# Gripping a greasy stripe lined with acid

How does a small protein hold a surface that is oily in one spot and negatively charged in the next? Here a target helix presents leucines and an alanine among several glutamates, and a neighboring strand and loop add more acidic groups beside a valine. Oily side chains want to be covered, while acidic ones want a partner or water. A good binder must satisfy both.

The target is a BLUF domain-containing protein from unclassified Stenotrophomonas; BLUF domains sense blue light through a bound flavin. The binder is a nanobody, which makes contact mainly through three loops, CDR1 to CDR3, carried on a framework. Numbering is sequential along each chain shown.

Target sequence: MTVRAVCYISQAVAGLARARVRQIGRGSTDFNRGVNVTGVLLLDVARFLQYFEGPHDGVEAVLERILAAEDHSDVEVLANGSVPRRYFPQWSMRIIPTSASALQHAATTDWSASAADSVQRLAALSPLHRGERGA

Starting nanobody: EVQLVESGGGLVQPGGSLRLSCTASGMTSDIFSMGWYRQAPGNQRELAATILSDGSTIYADSVKGRFTISRDKNTVYLQMNSLKPEDTAVYYCHLALLLSGRRYAGYWGQGTQVTVSS

Predicted structure:
Amino acid sequence: MTVRAVCYISQAVAGLARARVRQIGRGSTDFNRGVNVTGVLLLDVARFLQYFEGPHDGVEAVLERILAAEDHSDVEVLANGSVPRRYFPQWSMRIIPTSASALQHAATTDWSASAADSVQRLAALSPLHRGERGA
Amino acid sequence: EVQLVESGGGLVQPGGSLRLSCTASGMTSDIFSMGWYRQAPGNQRELAATILSDGSTIYADSVKGRFTISRDKNTVYLQMNSLKPEDTAVYYCHLALLLSGRRYAGYWGQGTQVTVSS
Repeated sequence: MTVRAVCYISQAVAGLARARVRQIGRGSTDFNRGVNVTGVLLLDVARFLQYFEGPHDGVEAVLERILAAEDHSDVEVLANGSVPRRYFPQWSMRIIPTSASALQHAATTDWSASAADSVQRLAALSPLHRGERGA
Repeated sequence: EVQLVESGGGLVQPGGSLRLSCTASGMTSDIFSMGWYRQAPGNQRELAATILSDGSTIYADSVKGRFTISRDKNTVYLQMNSLKPEDTAVYYCHLALLLSGRRYAGYWGQGTQVTVSS
């Protein structure tokens, strides 16, 4: 059974409070768990970039929820297709605050040409990866 | 200019039926999805049903088996059967467009009131 994956970038509404970001995270974690979707959400001061993966019907439901959300606009899907396995199976949604340059770098990767390289770039932004390099 | 015109709301007794419609116009891009969200007083807006461009459908668990979404070109319909007081809400049409091959935009109707009361 193949895993469906989507990656998108969007513009967060101006002045989005940290408390609201936490609410979005809790709501998305609960929803994604219910439809067996896993993934990560990067955010900088102005944008969201999210990768999510799972069964076809779960991924479609999450994408529709994303397109209907009022906390962002200008959703651009960077990748939408099949991957050989889950790359973030441990998280229903992991929120990763990041810099504008790191998010832009992830967004400009050719997601359609190299899903493995793109996922590896997202993994390099994970707290586990970053925390291990502190020494 | 994208416009969404909703109709079909109203007052109905429990067990009754209503059919909502929403016609989209002014698009210069392909439709990705059309659907219905609802918001009861004091609650957040939640999905009721949506239909994607390939004809696949997504329903909230609370309405499965009672509501049927369908689409004819630029018009989406929501057939609501076996209505319950808990279905009372403002129902909003939502349109998602695929603007440039990978950019998406969402649009909302003004909402139509559905009231289920004895």

Every structure and outcome here comes from computation, and no experiment has checked any of them.

In the starting model, binder Phe32 (CDR1) covers target Leu63 and Leu67, and Leu52 (CDR2) rests on Glu60. In CDR3, Arg102 and Arg103 form salt bridges with Glu76 and Asp74, while Tyr104 covers Leu67 and Val77. This is the first lead. Each design below changes the current lead, and two mutations made together share their outcome.

## Phe32→Leu/Arg103→Leu

What happens when leucine replaces both an aromatic ring in CDR1 and a charged side chain in CDR3? The pair is predicted to bind more weakly, so the starting design remains the current lead. Phe32 had covered Leu63 and Leu67, and Arg103 had paired with Asp74 and lain against Glu76. The model places neither new leucine reliably. Losing the positive charge beside two acids probably hurts, but the pair cannot be separated.

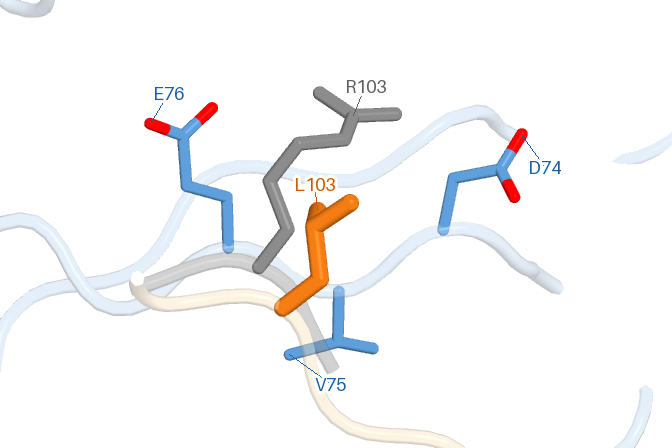
Binder Arg103→Leu near target Asp74, Val75 and Glu76, with the old side chain gray, the new one orange and the target's residues blue. Here and below, any dashes link polar atoms that lie close in one sampled model; the description keeps to bonds found in a majority of the models.

## Thr50→Asn/Arg103→Tyr

Could a tyrosine stand in for Arg103, with asparagine at position 50 in CDR2? This design is predicted to be deleterious, and the lead stays put. Thr50 had rested on Glu64, and Arg103 had its salt bridge with Asp74. Neither replacement settles into a dependable position. Tyrosine, like leucine, cannot supply arginine's positive charge, which may be part of the cost.

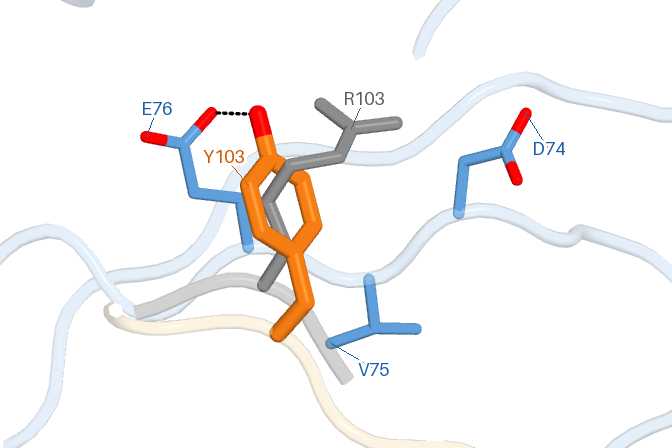
Binder Arg103→Tyr near target Asp74, Val75 and Glu76.

## Ser33→His/Thr50→Tyr

Would two larger side chains, one in CDR1 and one in CDR2, make more of Glu64? Predicted binding is reduced, and the lead is unchanged. Ser33 had hydrogen-bonded to Glu64, and Thr50 had packed against the same residue. The model is unsure where either newcomer goes. Perhaps the added bulk is hard to accommodate here.

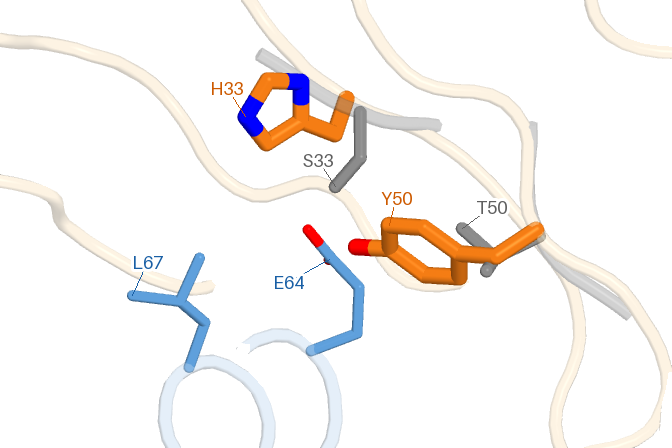
Binder Thr50→Tyr and Ser33→His near target Glu64 and Leu67.

## Ser53→Gly/Arg102→Gly

How much is lost if glycine removes the side chains of Ser53 in CDR2 and Arg102 in CDR3? The pair is predicted to be neutral, and the current lead is kept. Ser53 had no lasting contact to lose. Gly102 gives up the salt bridge and packing with Glu76 but keeps the backbone-to-backbone hydrogen bond with Val77. Arg103 also loses its salt bridge with Asp74. The contacts do not explain why these losses cost so little.

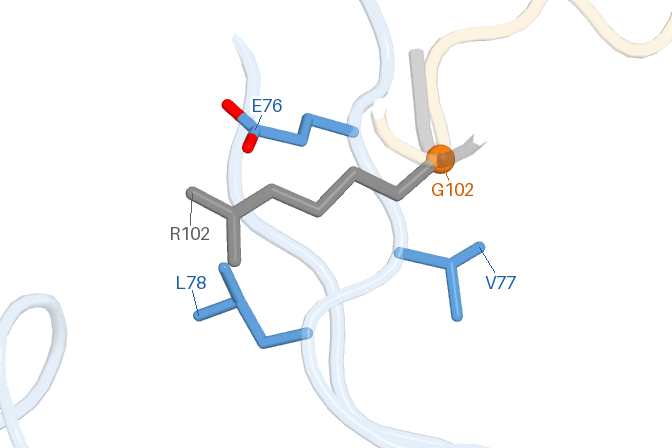
Binder Arg102→Gly near target Glu76, Val77 and Leu78.

## Leu52→Phe/Ser56→Gly

What if CDR2 offers the helix a bulkier, aromatic side chain at position 52, while Ser56 becomes glycine? This design is predicted to boost binding greatly, and it becomes the current lead. Leu52 touched only Glu60; Phe52 covers both Glu60 and Glu64. Position 56 has no steady contact before or after. The larger ring probably helps by covering more of the helix, though glycine's share is unknown. One awkward feature appears: Asp54 now lies close to Glu60, which has the same charge.

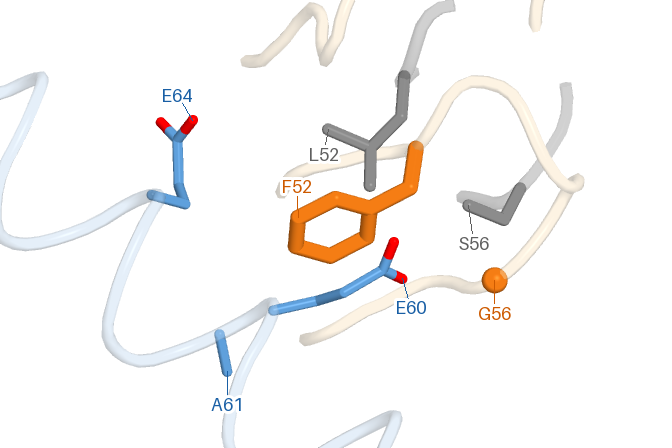
Binder Leu52→Phe and Ser56→Gly near target Glu60, Ala61 and Glu64.

## Phe32→Leu/Phe52→Val

Can smaller oily side chains do the work of two phenylalanines? The pair is predicted to bind far more weakly, so the lead holds. Leu32 keeps Glu60 and Leu63 but loses Leu67. Val52 loses Glu64, though it touches Asp57, Glu60 and Ala61. Even new contacts from Ser33 to Glu64, and hydrogen bonds from Ser53 to Glu60, do not rescue the prediction. A likely reason is that both replacements lack an aromatic ring's size.

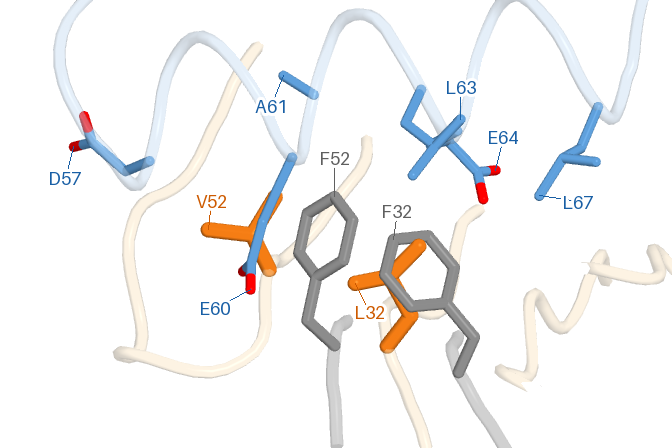
Binder Phe32→Leu and Phe52→Val near target Asp57, Glu60, Ala61, Leu63, Glu64 and Leu67.

## Phe32→Tyr/Arg102→Ser

Is a hydroxyl welcome on the CDR1 ring, with serine in place of Arg102? A large predicted loss follows, and the lead is not replaced. Tyr32 gains a hydrogen bond to Glu60 and keeps Leu67, but no longer packs on Leu63. Ser102 keeps Val77 yet cannot form the salt bridge with Glu76. That bridge alone is a doubtful explanation, since Arg102→Gly also lost it in a design predicted to be neutral.

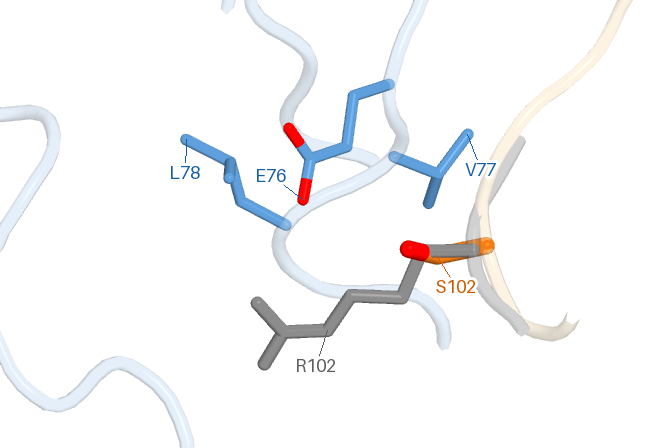
Binder Arg102→Ser near target Glu76, Val77 and Leu78.

## Phe52→Leu/Ser100→Arg

What does returning position 52 to leucine do, when Ser100 in CDR3 also becomes arginine? Predicted binding is sharply reduced, and the lead keeps Phe52. Leu52 holds Glu60 but lets go of Glu64, although Asp54 no longer crowds Glu60. Residue 100 has no steady contact in either form. The result fits the idea that the larger ring matters, but Arg100 could also contribute.

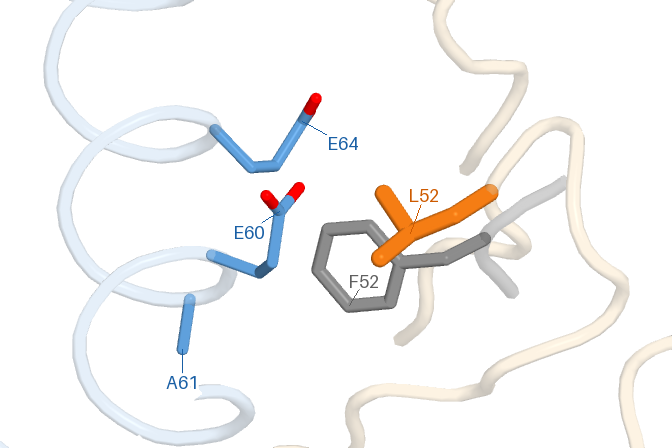
Binder Phe52→Leu near target Glu60, Ala61 and Glu64.

## Phe52→Ser/Tyr104→Leu

Can the interface spare an aromatic side chain in CDR2 and another in CDR3? This design is predicted to be strongly deleterious, and the lead stands. Phe52 had covered Glu60 and Glu64; Tyr104 had covered Leu63, Leu67 and Val77, with a backbone hydrogen bond to Val75. The model cannot position either replacement with confidence. Losing two large aromatic surfaces at once is a plausible cause.

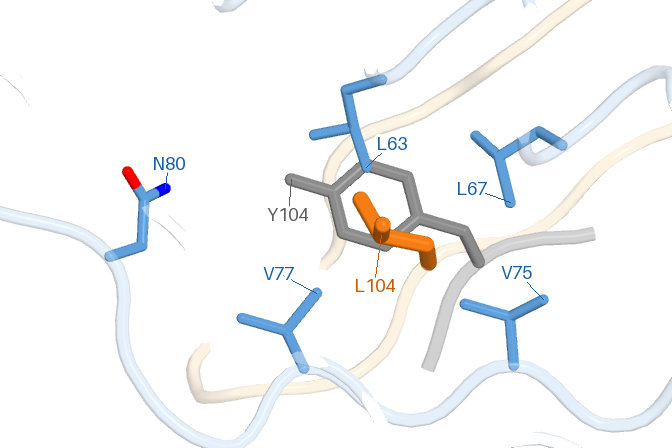
Binder Tyr104→Leu near target Leu63, Leu67, Val75, Val77 and Asn80.

## Leu98→Ile/Gly101→Arg

Do mutations matter at CDR3 positions that have no steady contact with the target? Here there is a predicted gain, a clear one, and this design becomes the current lead. Ile98 still meets nothing on the target, and Arg101 only grazes Val77. Meanwhile, Ile58 loses Ala61 and Tyr104 loses its backbone hydrogen bond with Val75. The contacts do not account for the improvement.

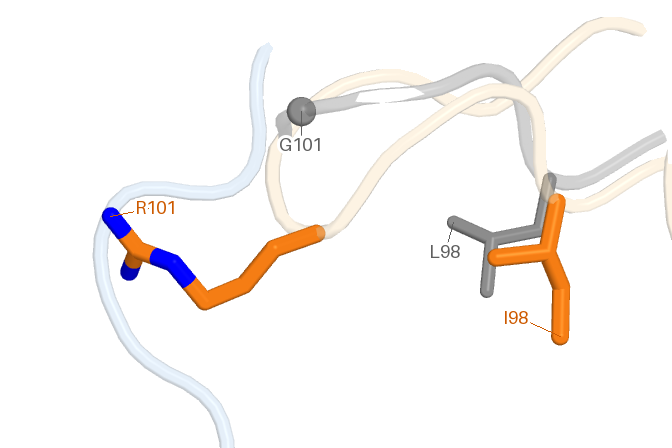
Binder Gly101→Arg and Leu98→Ile, with no target residue close enough to be drawn.

## Phe52→Lys/Ala96→Trp

Glu60 and Glu64 are both negative, so would a positive lysine at position 52 suit them, alongside tryptophan at CDR3 position 96? The pair is predicted to diminish binding severely, and the lead is retained. Phe52 had packed on both glutamates, and Ala96 had lightly touched Glu64 and Leu67. Neither new side chain has a trustworthy placement. Tryptophan is far larger than alanine and may simply not fit, so lysine cannot be judged alone.

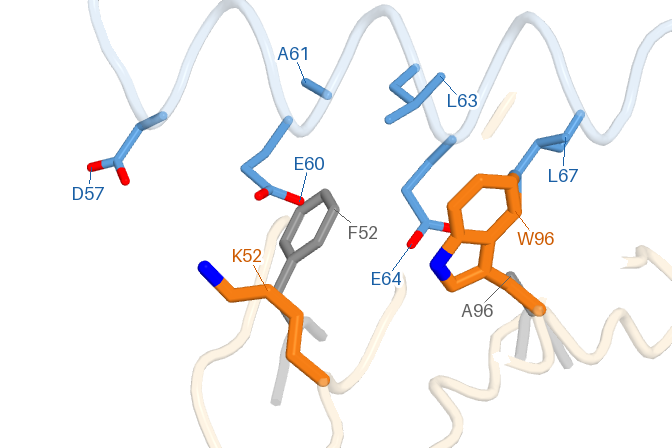
Binder Phe52→Lys and Ala96→Trp near target Asp57, Glu60, Ala61, Leu63, Glu64 and Leu67.

## Ile58→Tyr/Ser100→Pro

What could a broad aromatic side chain do at the far end of CDR2, with proline at position 100? This design is predicted to bind more tightly, and it takes over as the current lead. Ile58 touched Phe31; Tyr58 covers Phe31, Val35 and Ala61. Leu47 joins it on Phe31, Tyr37 packs on Glu64, and Arg103 hydrogen-bonds to the backbone of Asp74. In exchange, Arg102 stops packing on Glu76 and Tyr104 loses Leu63. Tyrosine's wider cover of an oily patch likely helps, while Pro100 makes no steady contact.

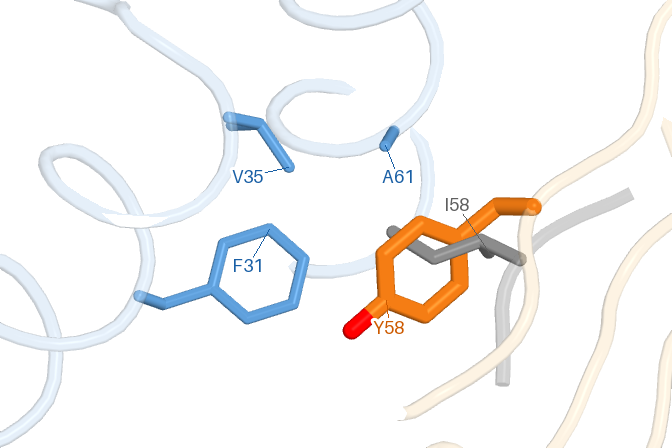
Binder Ile58→Tyr near target Phe31, Val35 and Ala61.

## Phe32→Tyr/Tyr58→Asp

Does the oily patch tolerate an acid at position 58, with tyrosine at position 32? Predicted binding is reduced, and the lead is kept. Asp58 merely brushes Phe31 and Ala61 and misses Val35, while Leu47 loses Phe31. Tyr32 hydrogen-bonds to the backbone of Glu60 and keeps Leu63 and Glu64, but loses Leu67. Tyr104 regains Leu63. A small charged group is probably a poor cover for nonpolar neighbors.

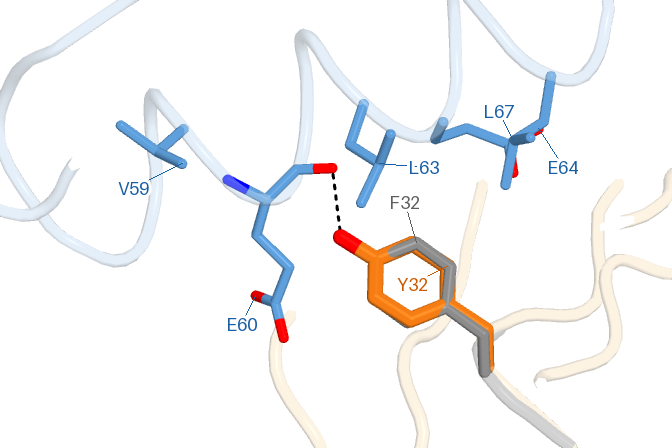
Binder Phe32→Tyr near target Val59, Glu60, Leu63, Glu64 and Leu67.

## Arg102→Leu/Tyr104→Val

Can plain oily side chains replace an arginine and a tyrosine in CDR3? The pair is predicted to be highly deleterious, leaving the lead as it was. Leu102 keeps the backbone bond with Val77 but loses the salt bridge with Glu76. Val104 still touches Leu67, but loses Val77 and the backbone bond with Val75. Arg103 also drops its hydrogen bond to Asp74. Valine's smaller surface probably contributes.

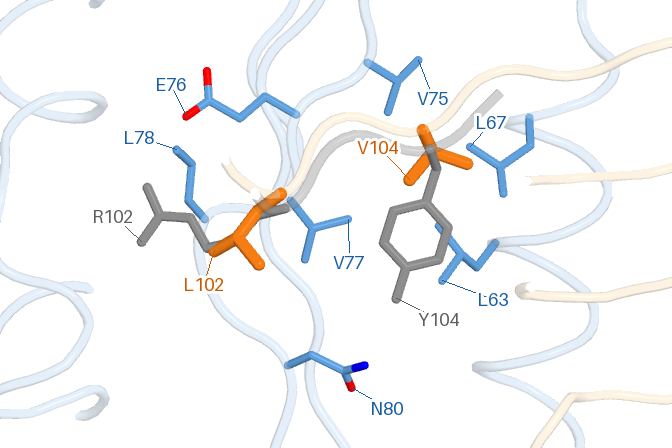
Binder Tyr104→Val and Arg102→Leu near target Leu63, Leu67, Val75, Glu76, Val77, Leu78 and Asn80.

## Asp54→Val/Gly106→Pro

Asp54 sits close to like-charged Glu60, so does removing its charge help, with proline at CDR3 position 106? The design is predicted to bind more weakly, and the lead remains. Asp54 had also hydrogen-bonded to His56, which valine's side chain cannot do; Val54 only skims His56 and Glu60. Residue 106 grazes Leu67 either way. Elsewhere, Tyr104 gains Leu63, His94 loses Leu67, and Arg103 loses its bond to Asp74. The lost hydrogen bond may outweigh the charge relief.

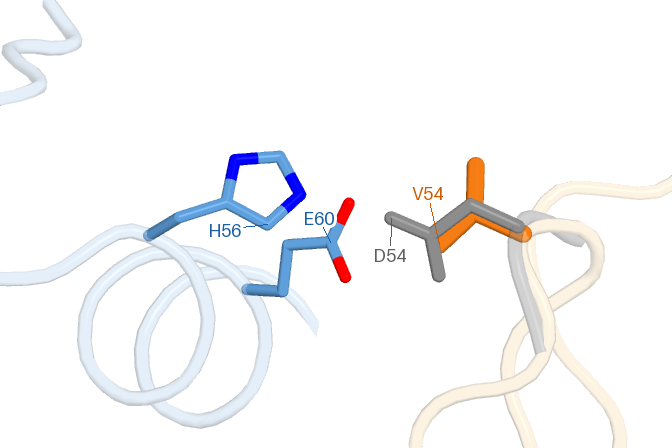
Binder Asp54→Val near target His56 and Glu60.

## Phe52→Tyr/Tyr104→His

Would a ring with a hydroxyl serve at position 52, with a smaller ring at 104? A large predicted loss results, and the lead is unchanged. Tyr52 hydrogen-bonds to the backbone of Ala61 and keeps Glu60, but loses Glu64. His104 keeps Leu67, Val77 and the backbone bond with Val75. These modest changes do not explain so large a drop.

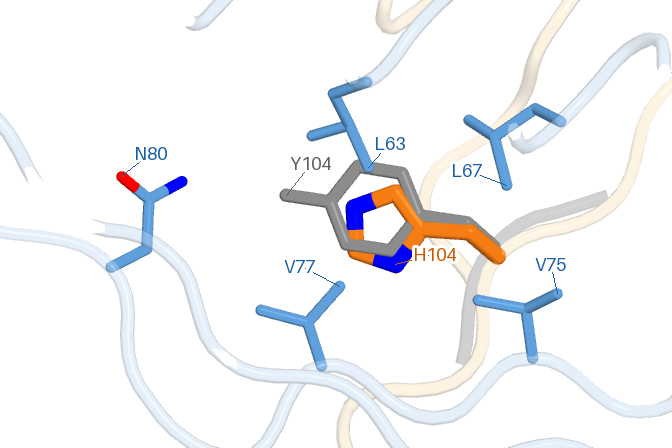
Binder Tyr104→His near target Leu63, Leu67, Val75, Val77 and Asn80.

## The design that emerges

The best design overall is the one that gained Ile58→Tyr/Ser100→Pro. It also carries Leu52→Phe/Ser56→Gly and Leu98→Ile/Gly101→Arg, and is predicted to bind far more tightly than the starting nanobody.

Final design: EVQLVESGGGLVQPGGSLRLSCTASGMTSDIFSMGWYRQAPGNQRELAATIFSDGGTYYADSVKGRFTISRDKNTVYLQMNSLKPEDTAVYYCHLALILPRRRYAGYWGQGTQVTVSS

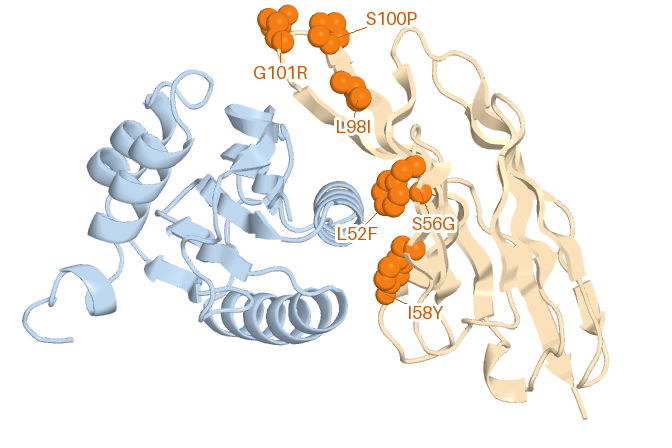
The whole final complex, with the target pale blue, the binder pale orange, and the side chains that differ from the start shown as orange spheres.

## What this target wants from a binder

The predictions favor broad aromatic cover over the helix. At binder position 52, phenylalanine beside Glu60 and Glu64 is preferred: leucine, valine, serine, lysine and tyrosine all appear in designs that fare far worse, though always with a second mutation. Phenylalanine at 32, over Leu63 and Leu67, also looks worth keeping, with the same caution. At 58, tyrosine suits the patch of Phe31, Val35 and Ala61, and aspartate looks unsuitable.

In CDR3, the predictions favor tyrosine at 104 against Leu67 and Val77, and arginine at 103 near Asp74 and Glu76. Arginine at 102 can pair with Glu76, but its importance is unsettled, because glycine there came out neutral in the starting design. Small, polar Ser33 and Thr50 suit the space by Glu64 better than the larger pair seen here. Asp54 seems worth keeping for its bond to His56, despite Glu60 nearby.

What should be avoided? The predictions warn against shrinking the aromatic side chains, placing an acid on the oily patch, or assuming that a positive charge can replace packing beside the glutamates. The gain that came with Ile98 and Arg101 is a reminder that visible contacts do not explain everything.